Designing a minibinder against 5-hydroxyisourate hydrolase

A histidine on a strand, able to donate or accept a hydrogen bond, marks the site on this target, 5-hydroxyisourate hydrolase from Streptomycetaceae. It shares the surface with leucines and with loops bearing polar and charged side chains.

Target sequence: MSSSRTPHASVSTHILDTSAGRPAEGVAVELSARGTAGRWEPLGDGKTDADGRCTDLPALPDGTTHGRLRFAVEPYLSSRPAGDAVFFPEVTVTFAVAPGEHHHVPLLLSPYGYSVYRGS

Starting binder, 87 residues: MSEVLKIVDQLPDDFRARFYRVFRRRGADPDNDLQVFEAVREFLQQAVGLPKRLQAFKHLILILLDKEDYEDAQAVIRTYVQAAAAQ

Folding the sequences together gives this model.
Amino acid sequence: MSSSRTPHASVSTHILDTSAGRPAEGVAVELSARGTAGRWEPLGDGKTDADGRCTDLPALPDGTTHGRLRFAVEPYLSSRPAGDAVFFPEVTVTFAVAPGEHHHVPLLLSPYGYSVYRGS
Amino acid sequence: MSEVLKIVDQLPDDFRARFYRVFRRRGADPDNDLQVFEAVREFLQQAVGLPKRLQAFKHLILILLDKEDYEDAQAVIRTYVQAAAAQ
């Protein structure tokens, strides 16, 4: 049973609204992958749940070297009471992929600032 | 010394003194992340009169601790400490 196969790399995220003090529910999240050919391939999307988590993103194909998350935050931010123009309509994050690893990439979101980090 | 304790040690003097009063009363082990997170929970629950921005961070941290989401809680705790130092 000495398998040469490596488990597919995977991605999850968690969106936290640091201005409202709660998770950001209902945010569309799109995942893309790039290999050595350098072309981005869209893989699929998900939406954040009531806890602000998106864990149903597709696995990354074998040979993926980089992942990209697009957080479509404009509908979420525009639904807030302030009502003014949305400064960040989206946030796009590119990250390196280690084969066979899980990549947890949360977003801390405010109307005029954000932070991104790699979790466990 | 746990990573979360290193973060809260950077609180401004007034905040830090209140945290360590809770930390000592609980008998928390400075090398035990979970016990430090529980001291942070109590410290935040007792916080009153916070500016609106710190109040939002407090509420989010408490939600994350209730879900045992300690890595994300630690990230927001760091932001809380930075915001407290800036006022």
């Amino acid at each position: 049973m000495s398998s040469s196969r490596t488990p597919h790399a995977s991605v999850s995220t968690h969106i936290l609204d640091t201005s409202a003090g709660r998770p950001a529910e209902g945010v569309a999240v799109e995942l893309s992958a790039r290999g050595t050919a350098g072309r981005w391939e869209p893989l699929g999307d998900g939406k954040t749940d009531a806890d602000g988590r998106c864990t149903d993103l597709p696995a990354l194909p074998d040979g993926t070297t980089h992942g990209r998350l697009r957080f479509a935050v404009e509908p979420y931010l525009s639904s807030r009471p302030a009502g003014d123009a949305v400064f960040f309509p989206e946030v796009t994050v590119t990250f390196a992929v280690a084969p066979g690893e899980h990549h947890h990439v949360p977003l801390l979101l405010s109307p005029y600032g954000y932070s991104v980090y790699r979790g466990s | 010394m746990s990573e979360v304790l290193k973060i809260v040690d950077q609180l401004p003097d007034d905040f830090r003194a209140r945290f360590y009063r809770v930390f000592r009363r609980r008998g928390a082990d400075p090398d035990n992340d979970l016990q430090v997170f529980e001291a942070v929970r109590e410290f935040l629950q007792q916080a009153v009169g916070l500016p609106k921005r710190l109040q939002a961070f407090k509420h989010l941290i408490l939600i994350l601790l209730d879900k045992e989401d300690y890595e994300d809680a630690q990230a927001v705790i760091r932001t809380y400490v930075q915001a407290a130092a800036a006022q």

In the starting binder, helix 4 lays Phe57, Leu60 and Leu64 against the target stretch from Leu16 to Arg22. Binder Lys67 and Asp69 pair with target Asp51 and Arg53, while helix 5 reaches target His14, Tyr117 and Ser120. All structures and binding effects described here are computed, not measured. Every substitution is made in the binder, on the running best.

1. Problem: What does p.Thr79Gln in helix 5 do to the starting design? Solution: Predicted binding is much stronger, and this mutant becomes the running best. Threonine only grazes target Leu108, whereas glutamine rests against it and hydrogen-bonds to target Ser115. The longer side chain probably spans a gap that threonine cannot.

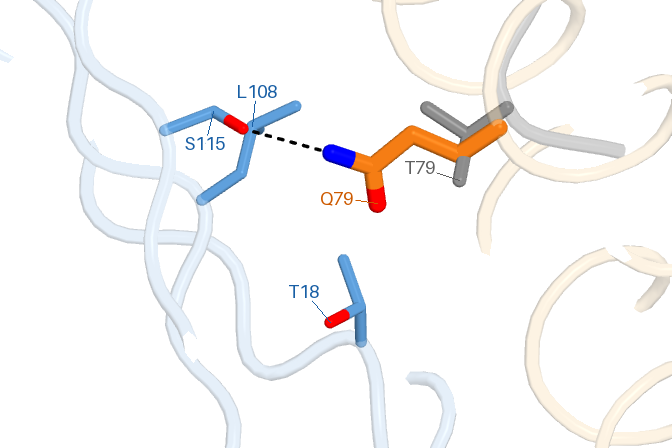
Binder p.Thr79Gln is shown with the old side chain gray, the new one orange, and target Thr18, Leu108 and Ser115 blue. Throughout, dashed lines are the polar contacts of just the one model drawn; only those that persist from model to model count as bonds in the text.

2. Problem: How does p.Leu62Tyr + p.Lys67Gln + p.Asp69Lys, in helix 4 and the following loop, fare? Solution: Predicted affinity falls sharply, and the mutant is set aside. Binder Leu62 has no stable target contact, but Lys67 and Asp69 form salt bridges with target Asp51 and Arg53. The mutant cannot be placed reliably, so the loss of complementary charges is only a plausible cause.

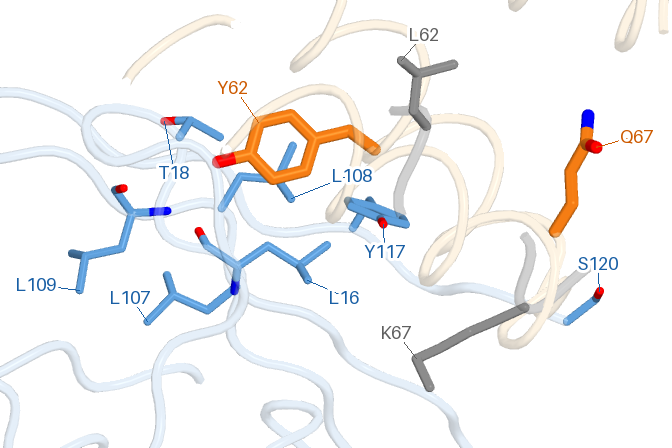
Substitutions p.Leu62Tyr + p.Lys67Gln are overlaid on the earlier pose, with target Leu16, Thr18, Leu108 and Tyr117.

3. Problem: What follows from p.Leu60Val + p.Ile63Ser + p.Val76Glu across helices 4 and 5? Solution: The mutant scores far below the running best. Beforehand, binder Leu60 nestles among target Leu16, Thr18, Gly21 and Arg22, binder Ile63 brushes the site, and binder Val76 meets target Leu108. No dependable arrangement emerges afterward. Shrinking nonpolar side chains and putting a charge beside leucine could both contribute.

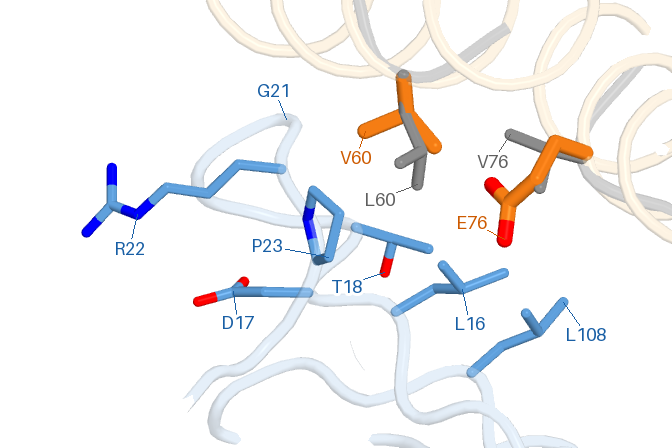
Laid onto the earlier pose, p.Leu60Val + p.Val76Glu appear with target Leu16, Thr18, Arg22 and Leu108.

4. Problem: Does p.Ile63Tyr in helix 4 make a difference? Solution: Predicted binding is about the same, so isoleucine stays. It only skims target Gly21, Arg22 and Pro23, while tyrosine leans on Pro23 and hydrogen-bonds to target Asp51. These added contacts bring no clear gain, for reasons they do not reveal.

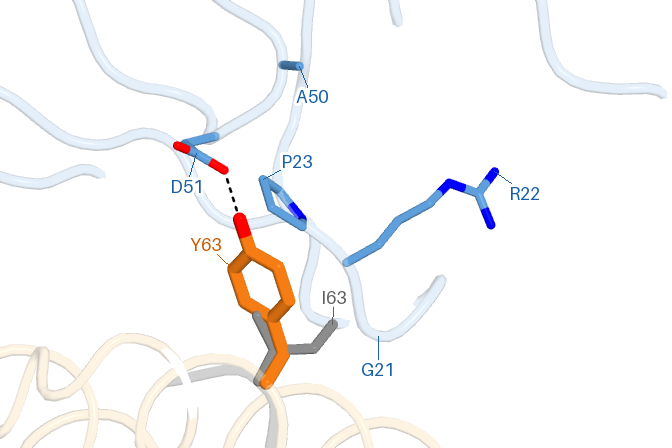
Substitution p.Ile63Tyr is shown with target Gly21, Arg22, Pro23 and Asp51.

5. Problem: What is the effect of p.Asp72Trp in helix 5? Solution: The mutant is far less likely to bind, by the model, and is dropped. Aspartate hydrogen-bonds to target His14 and Tyr117; with tryptophan, the binder's placement becomes uncertain. A bulky ring presumably cannot stand in for a compact hydrogen-bond acceptor here.

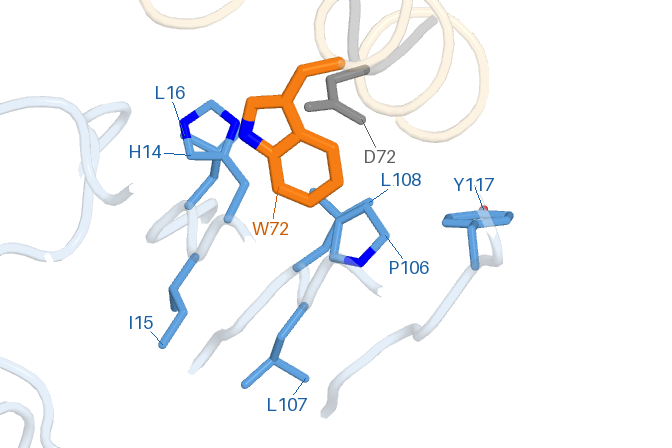
Target His14, Pro106, Leu108 and Tyr117 are drawn with p.Asp72Trp.

6. Problem: How does p.Lys67Arg + p.Asp69Asn + p.Glu71Leu, around the loop joining helices 4 and 5, compare? Solution: It scores far below the running best. Binder Arg67 keeps the salt bridge to target Asp51. Binder Asn69 hydrogen-bonds to target His14 but lacks the bridge to Arg53, and binder Leu71 still touches target Gly119 and Ser120 but loses the hydrogen bonds. Those polar losses may be responsible, though neither is isolated.

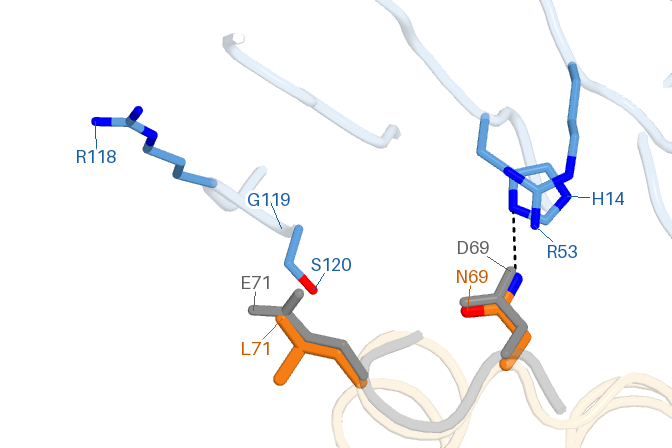
Substitutions p.Asp69Asn + p.Glu71Leu appear with target His14, Arg53, Gly119 and Ser120.

7. Problem: What happens with p.Ala56His in helix 4? Solution: Predicted binding is weaker, and alanine is retained. Alanine sits against target Ser19. Histidine adds a hydrogen bond to that residue's backbone and reaches target Ala20 and Gly21, so contacts alone do not explain the decline. Fitting a larger polar ring against this loop may carry a cost.

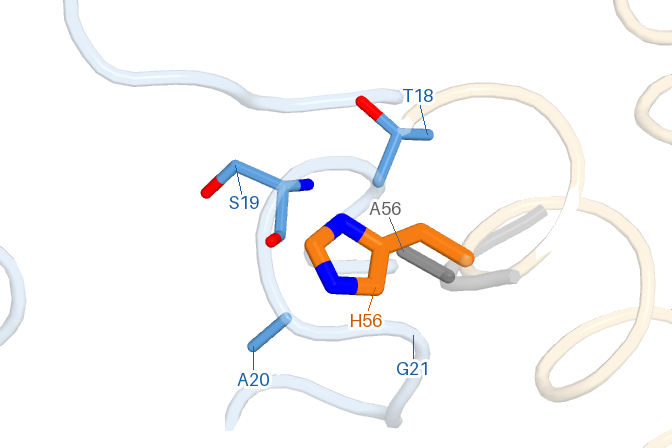
Substitution p.Ala56His is drawn beside target Thr18, Ser19, Ala20 and Gly21.

8. Problem: Where does p.Leu60Asn + p.Ile63Ser + p.Asp72Met leave the design? Solution: Predicted affinity falls steeply, and none of these is kept. The mutant replaces the nonpolar contact of binder Leu60, the lightly engaged Ile63, and the carboxylate that bonds to target His14 and Tyr117. Its bound geometry is unresolved, and the blame cannot be divided.

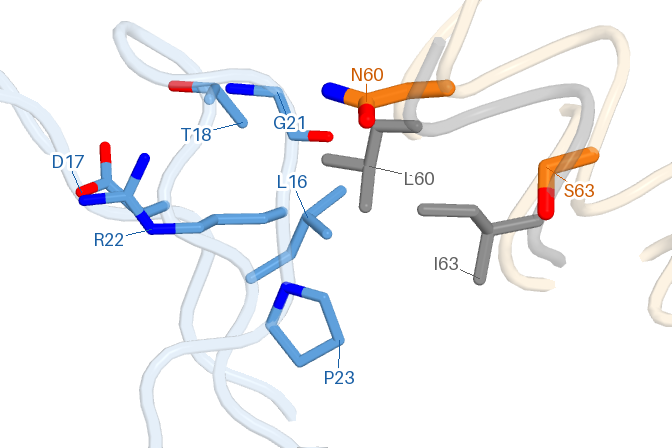
Target Leu16, Thr18, Gly21, Arg22 and Pro23 accompany p.Leu60Asn + p.Ile63Ser.

9. Problem: What comes of p.His59Glu + p.Leu60Gly + p.Asp69Glu? Solution: The combination is predicted to diminish binding greatly and is discarded. In the running best, His59 grazes target Gly21, Leu60 covers the patch around target Leu16, and Asp69 pairs with target Arg53. The mutant yields no trustworthy complex. Glycine removes a side chain and may loosen helix 4, though the other substitutions could also matter.

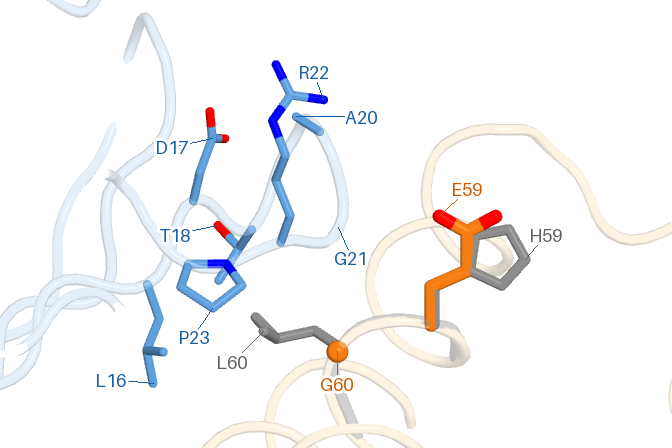
Substitutions p.His59Glu + p.Leu60Gly are superimposed on the earlier pose, with target Leu16, Thr18, Gly21 and Arg22.

10. Problem: How does the design respond to p.Glu71Ser in helix 5? Solution: Predicted affinity rises, making this the running best. Glutamate lies against target Gly119 and Ser120 and hydrogen-bonds to the backbone and side chain of Ser120. Serine preserves that bonding, perhaps at a lower cost because it has no charge and less flexibility to give up.

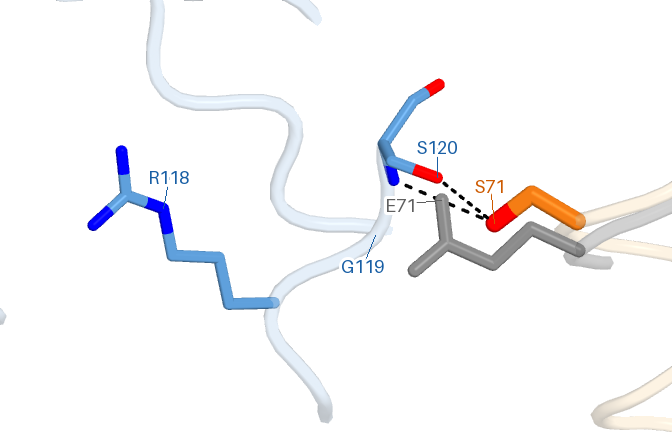
Substitution p.Glu71Ser is shown with target Arg118, Gly119 and Ser120.

11. Problem: What does p.Leu64Tyr do in helix 4? Solution: Predicted binding is much weaker, so leucine stays. Binder Leu64 makes a nonpolar contact with target Leu16, while the tyrosine mutant has no reliable position on the target. The larger, hydroxyl-tipped ring probably fits this space poorly.

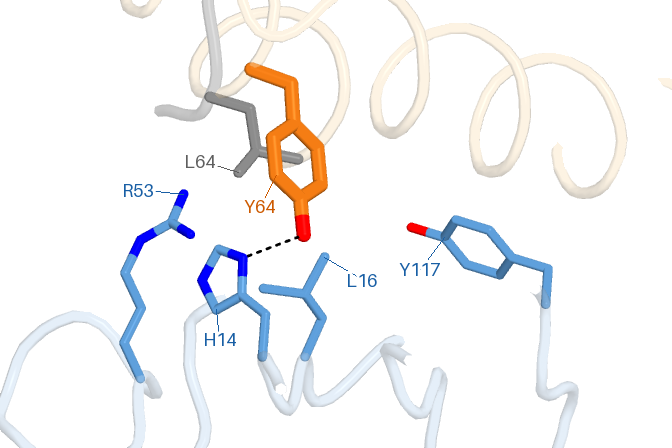
Target His14, Leu16, Arg53 and Tyr117 are shown with p.Leu64Tyr.

12. Problem: How does p.Ala56Gly fare? Solution: It scores below the running best. Alanine's contact with target Ser19 gives way to glancing contacts with Thr18, Ser19 and Gly21, although binder His59 now settles against target Gly21. Since histidine also does worse at position 56, alanine's small, helix-favoring methyl group seems a good match.

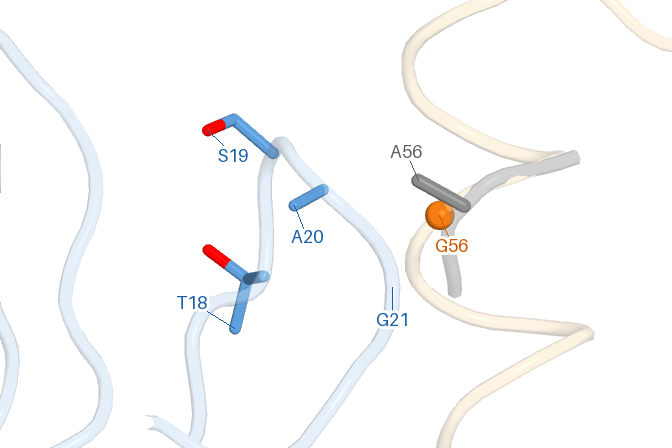
Substitution p.Ala56Gly appears with target Thr18, Ser19, Ala20 and Gly21.

13. Problem: What results from p.Asp72Phe? Solution: Predicted affinity falls a long way, and aspartate remains. In the running best it hydrogen-bonds to target His14, His104 and Tyr117. Phenylalanine's ring cannot make those bonds, and the modelled complex is uncertain. As with tryptophan, a large aromatic appears ill suited to this polar cluster.

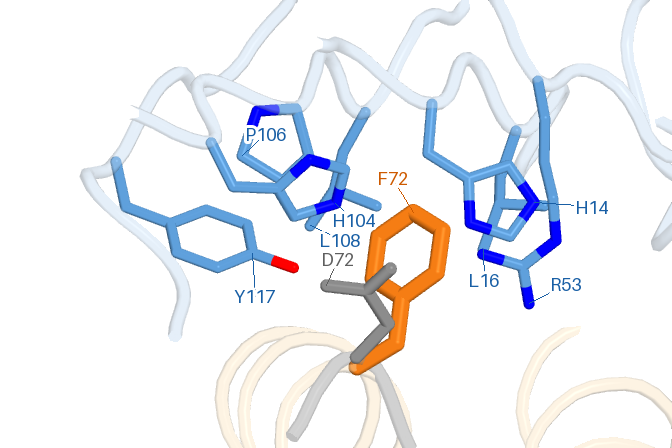
Substitution p.Asp72Phe is drawn with target His14, Arg53, His104 and Tyr117.

14. Problem: What is the outcome of p.Phe57Lys + p.Leu60Ser + p.Ser71Thr? Solution: By the model, this mutant is much less likely to bind, and it is not kept. Binder Phe57 and Leu60 both rest on target Thr18 beforehand, and binder Ser71 bonds to target Ser120. The new contacts cannot be assigned with confidence. Making helix 4's nonpolar face polar is a likely cause, but threonine may contribute.

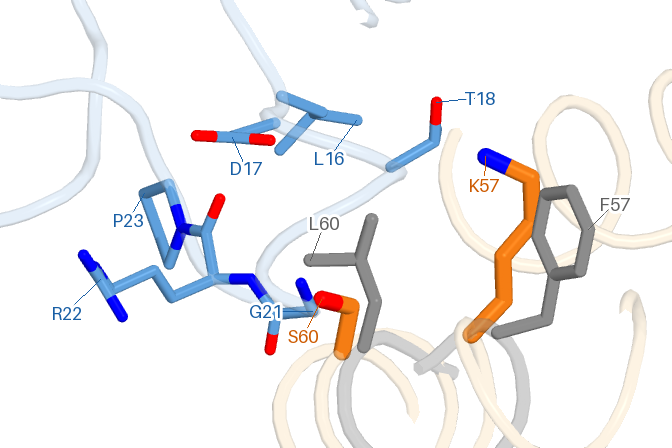
Overlaid on the earlier pose, p.Phe57Lys + p.Leu60Ser appear with target Leu16, Thr18, Gly21 and Arg22.

15. Problem: What does p.Leu60Glu do by itself? Solution: Predicted binding is far weaker, and the running best stands. Leucine's fit against target Leu16, Thr18, Gly21 and Arg22 gives way to an ill-defined complex. This mutant isolates position 60 and suggests that it needs a nonpolar side chain, consistent with the combinations that shrink it or make it polar.

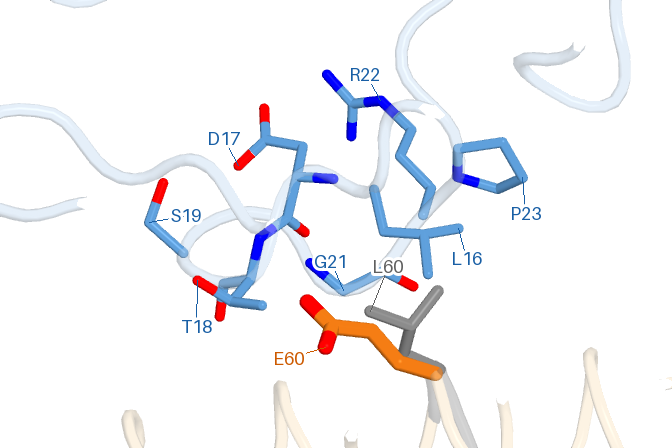
Substitution p.Leu60Glu is laid onto the earlier pose, with target Leu16, Asp17, Thr18, Gly21 and Arg22.

16. Problem: Does p.Gln35Asp in helix 3 alter the picture? Solution: Predicted affinity is essentially unchanged, and glutamine stays. Neither side chain makes lasting contact with the target, which probably explains why the added charge matters so little.

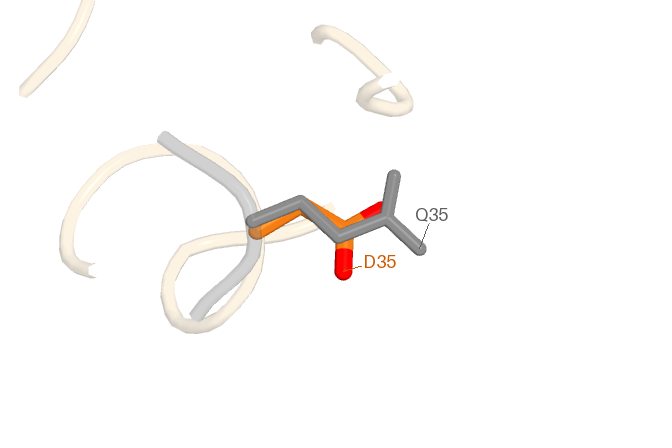
Substitution p.Gln35Asp is shown with no target residue near enough to draw.

17. Problem: What follows from p.Phe57Leu + p.His59Asn + p.Ile63Tyr in helix 4? Solution: The combination is predicted to boost binding and becomes the running best. Binder Leu57 keeps the contact with target Thr18, and binder Asn59, like histidine, only brushes target Gly21. Binder Tyr63 gains a firmer contact with target Pro23 and a hydrogen bond to Asp51. Tyrosine alone makes no clear difference in mutant 4, so the credit belongs to the set.

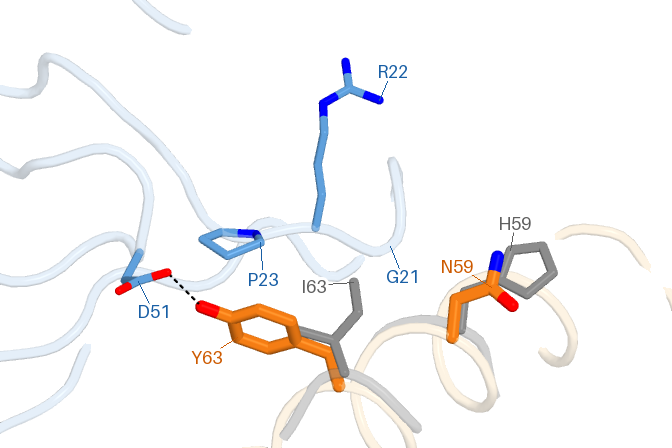
Substitutions p.His59Asn + p.Ile63Tyr are shown with target Gly21, Arg22, Pro23 and Asp51.

18. Problem: How does p.Tyr63Leu + p.Asp69Ala + p.Asp72Asn compare? Solution: It scores far below the running best. Binder Leu63 loses the bond to target Asp51 and scarcely reaches Pro23, while binder Ala69 gives up the hydrogen bond to target His14 and the salt bridge to Arg53. Binder Asn72 still bonds to target His14 and Tyr117, but not His104. Binder Ser71 also loses a hydrogen bond to target Ser120, suggesting a broad loosening of the polar network.

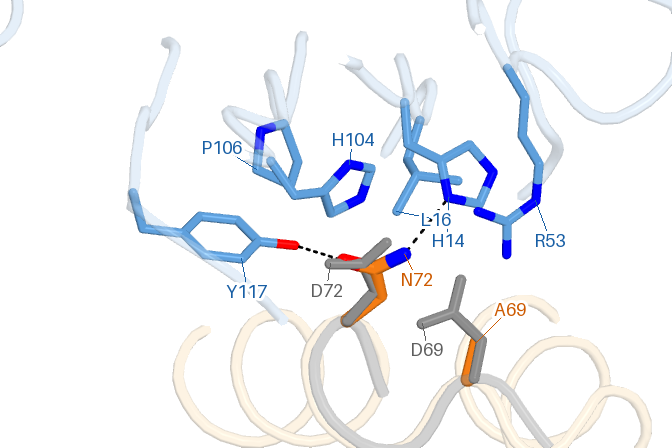
Target His14, Arg53, His104 and Tyr117 are drawn with p.Asp69Ala + p.Asp72Asn.

The best design overall is mutant 17, which carries p.Phe57Leu + p.His59Asn + p.Ile63Tyr + p.Glu71Ser + p.Thr79Gln. Its predicted binding is much stronger than the starting design's, and its interface is modelled with confidence.

Final binder: MSEVLKIVDQLPDDFRARFYRVFRRRGADPDNDLQVFEAVREFLQQAVGLPKRLQALKNLILYLLDKEDYSDAQAVIRQYVQAAAAQ

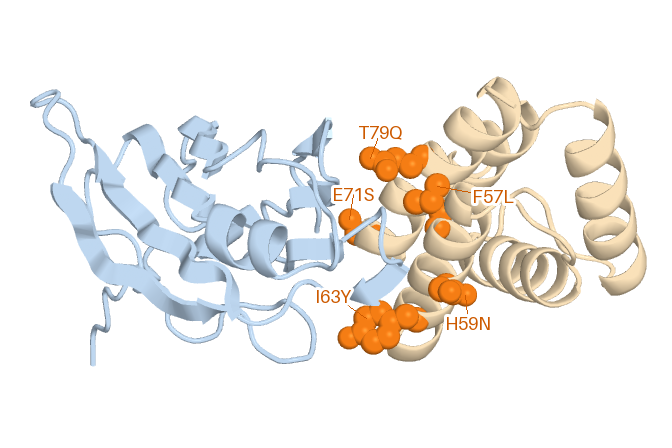
The whole final complex shows the target pale blue, the binder pale orange, and side chains that differ from the start as orange spheres.

For this target, the predictions favor a nonpolar face on binder helix 4: Leu60 and Leu64 against target Leu16, Leu57 against target Thr18, and a small alanine at position 56. Binder Tyr63 reaches target Pro23 and Asp51, but comes out ahead only in company with other substitutions.

Beside that face, they favor complementary polar groups: binder Lys67 for target Asp51, binder Asp69 for target Arg53 and His14, and binder Asp72 for target His14, His104 and Tyr117. On helix 5, the preferred residues are a short serine at 71 for target Ser120 and a longer glutamine at 79 for target Leu108 and Ser115, with binder Ala75 and Val76 supplying nonpolar contact.

The predictions argue against a charge at binder position 60, large aromatics at 64 or 72, histidine or glycine at 56, and combinations that strip away the salt bridges. Extra contacts alone do not guarantee stronger predicted binding.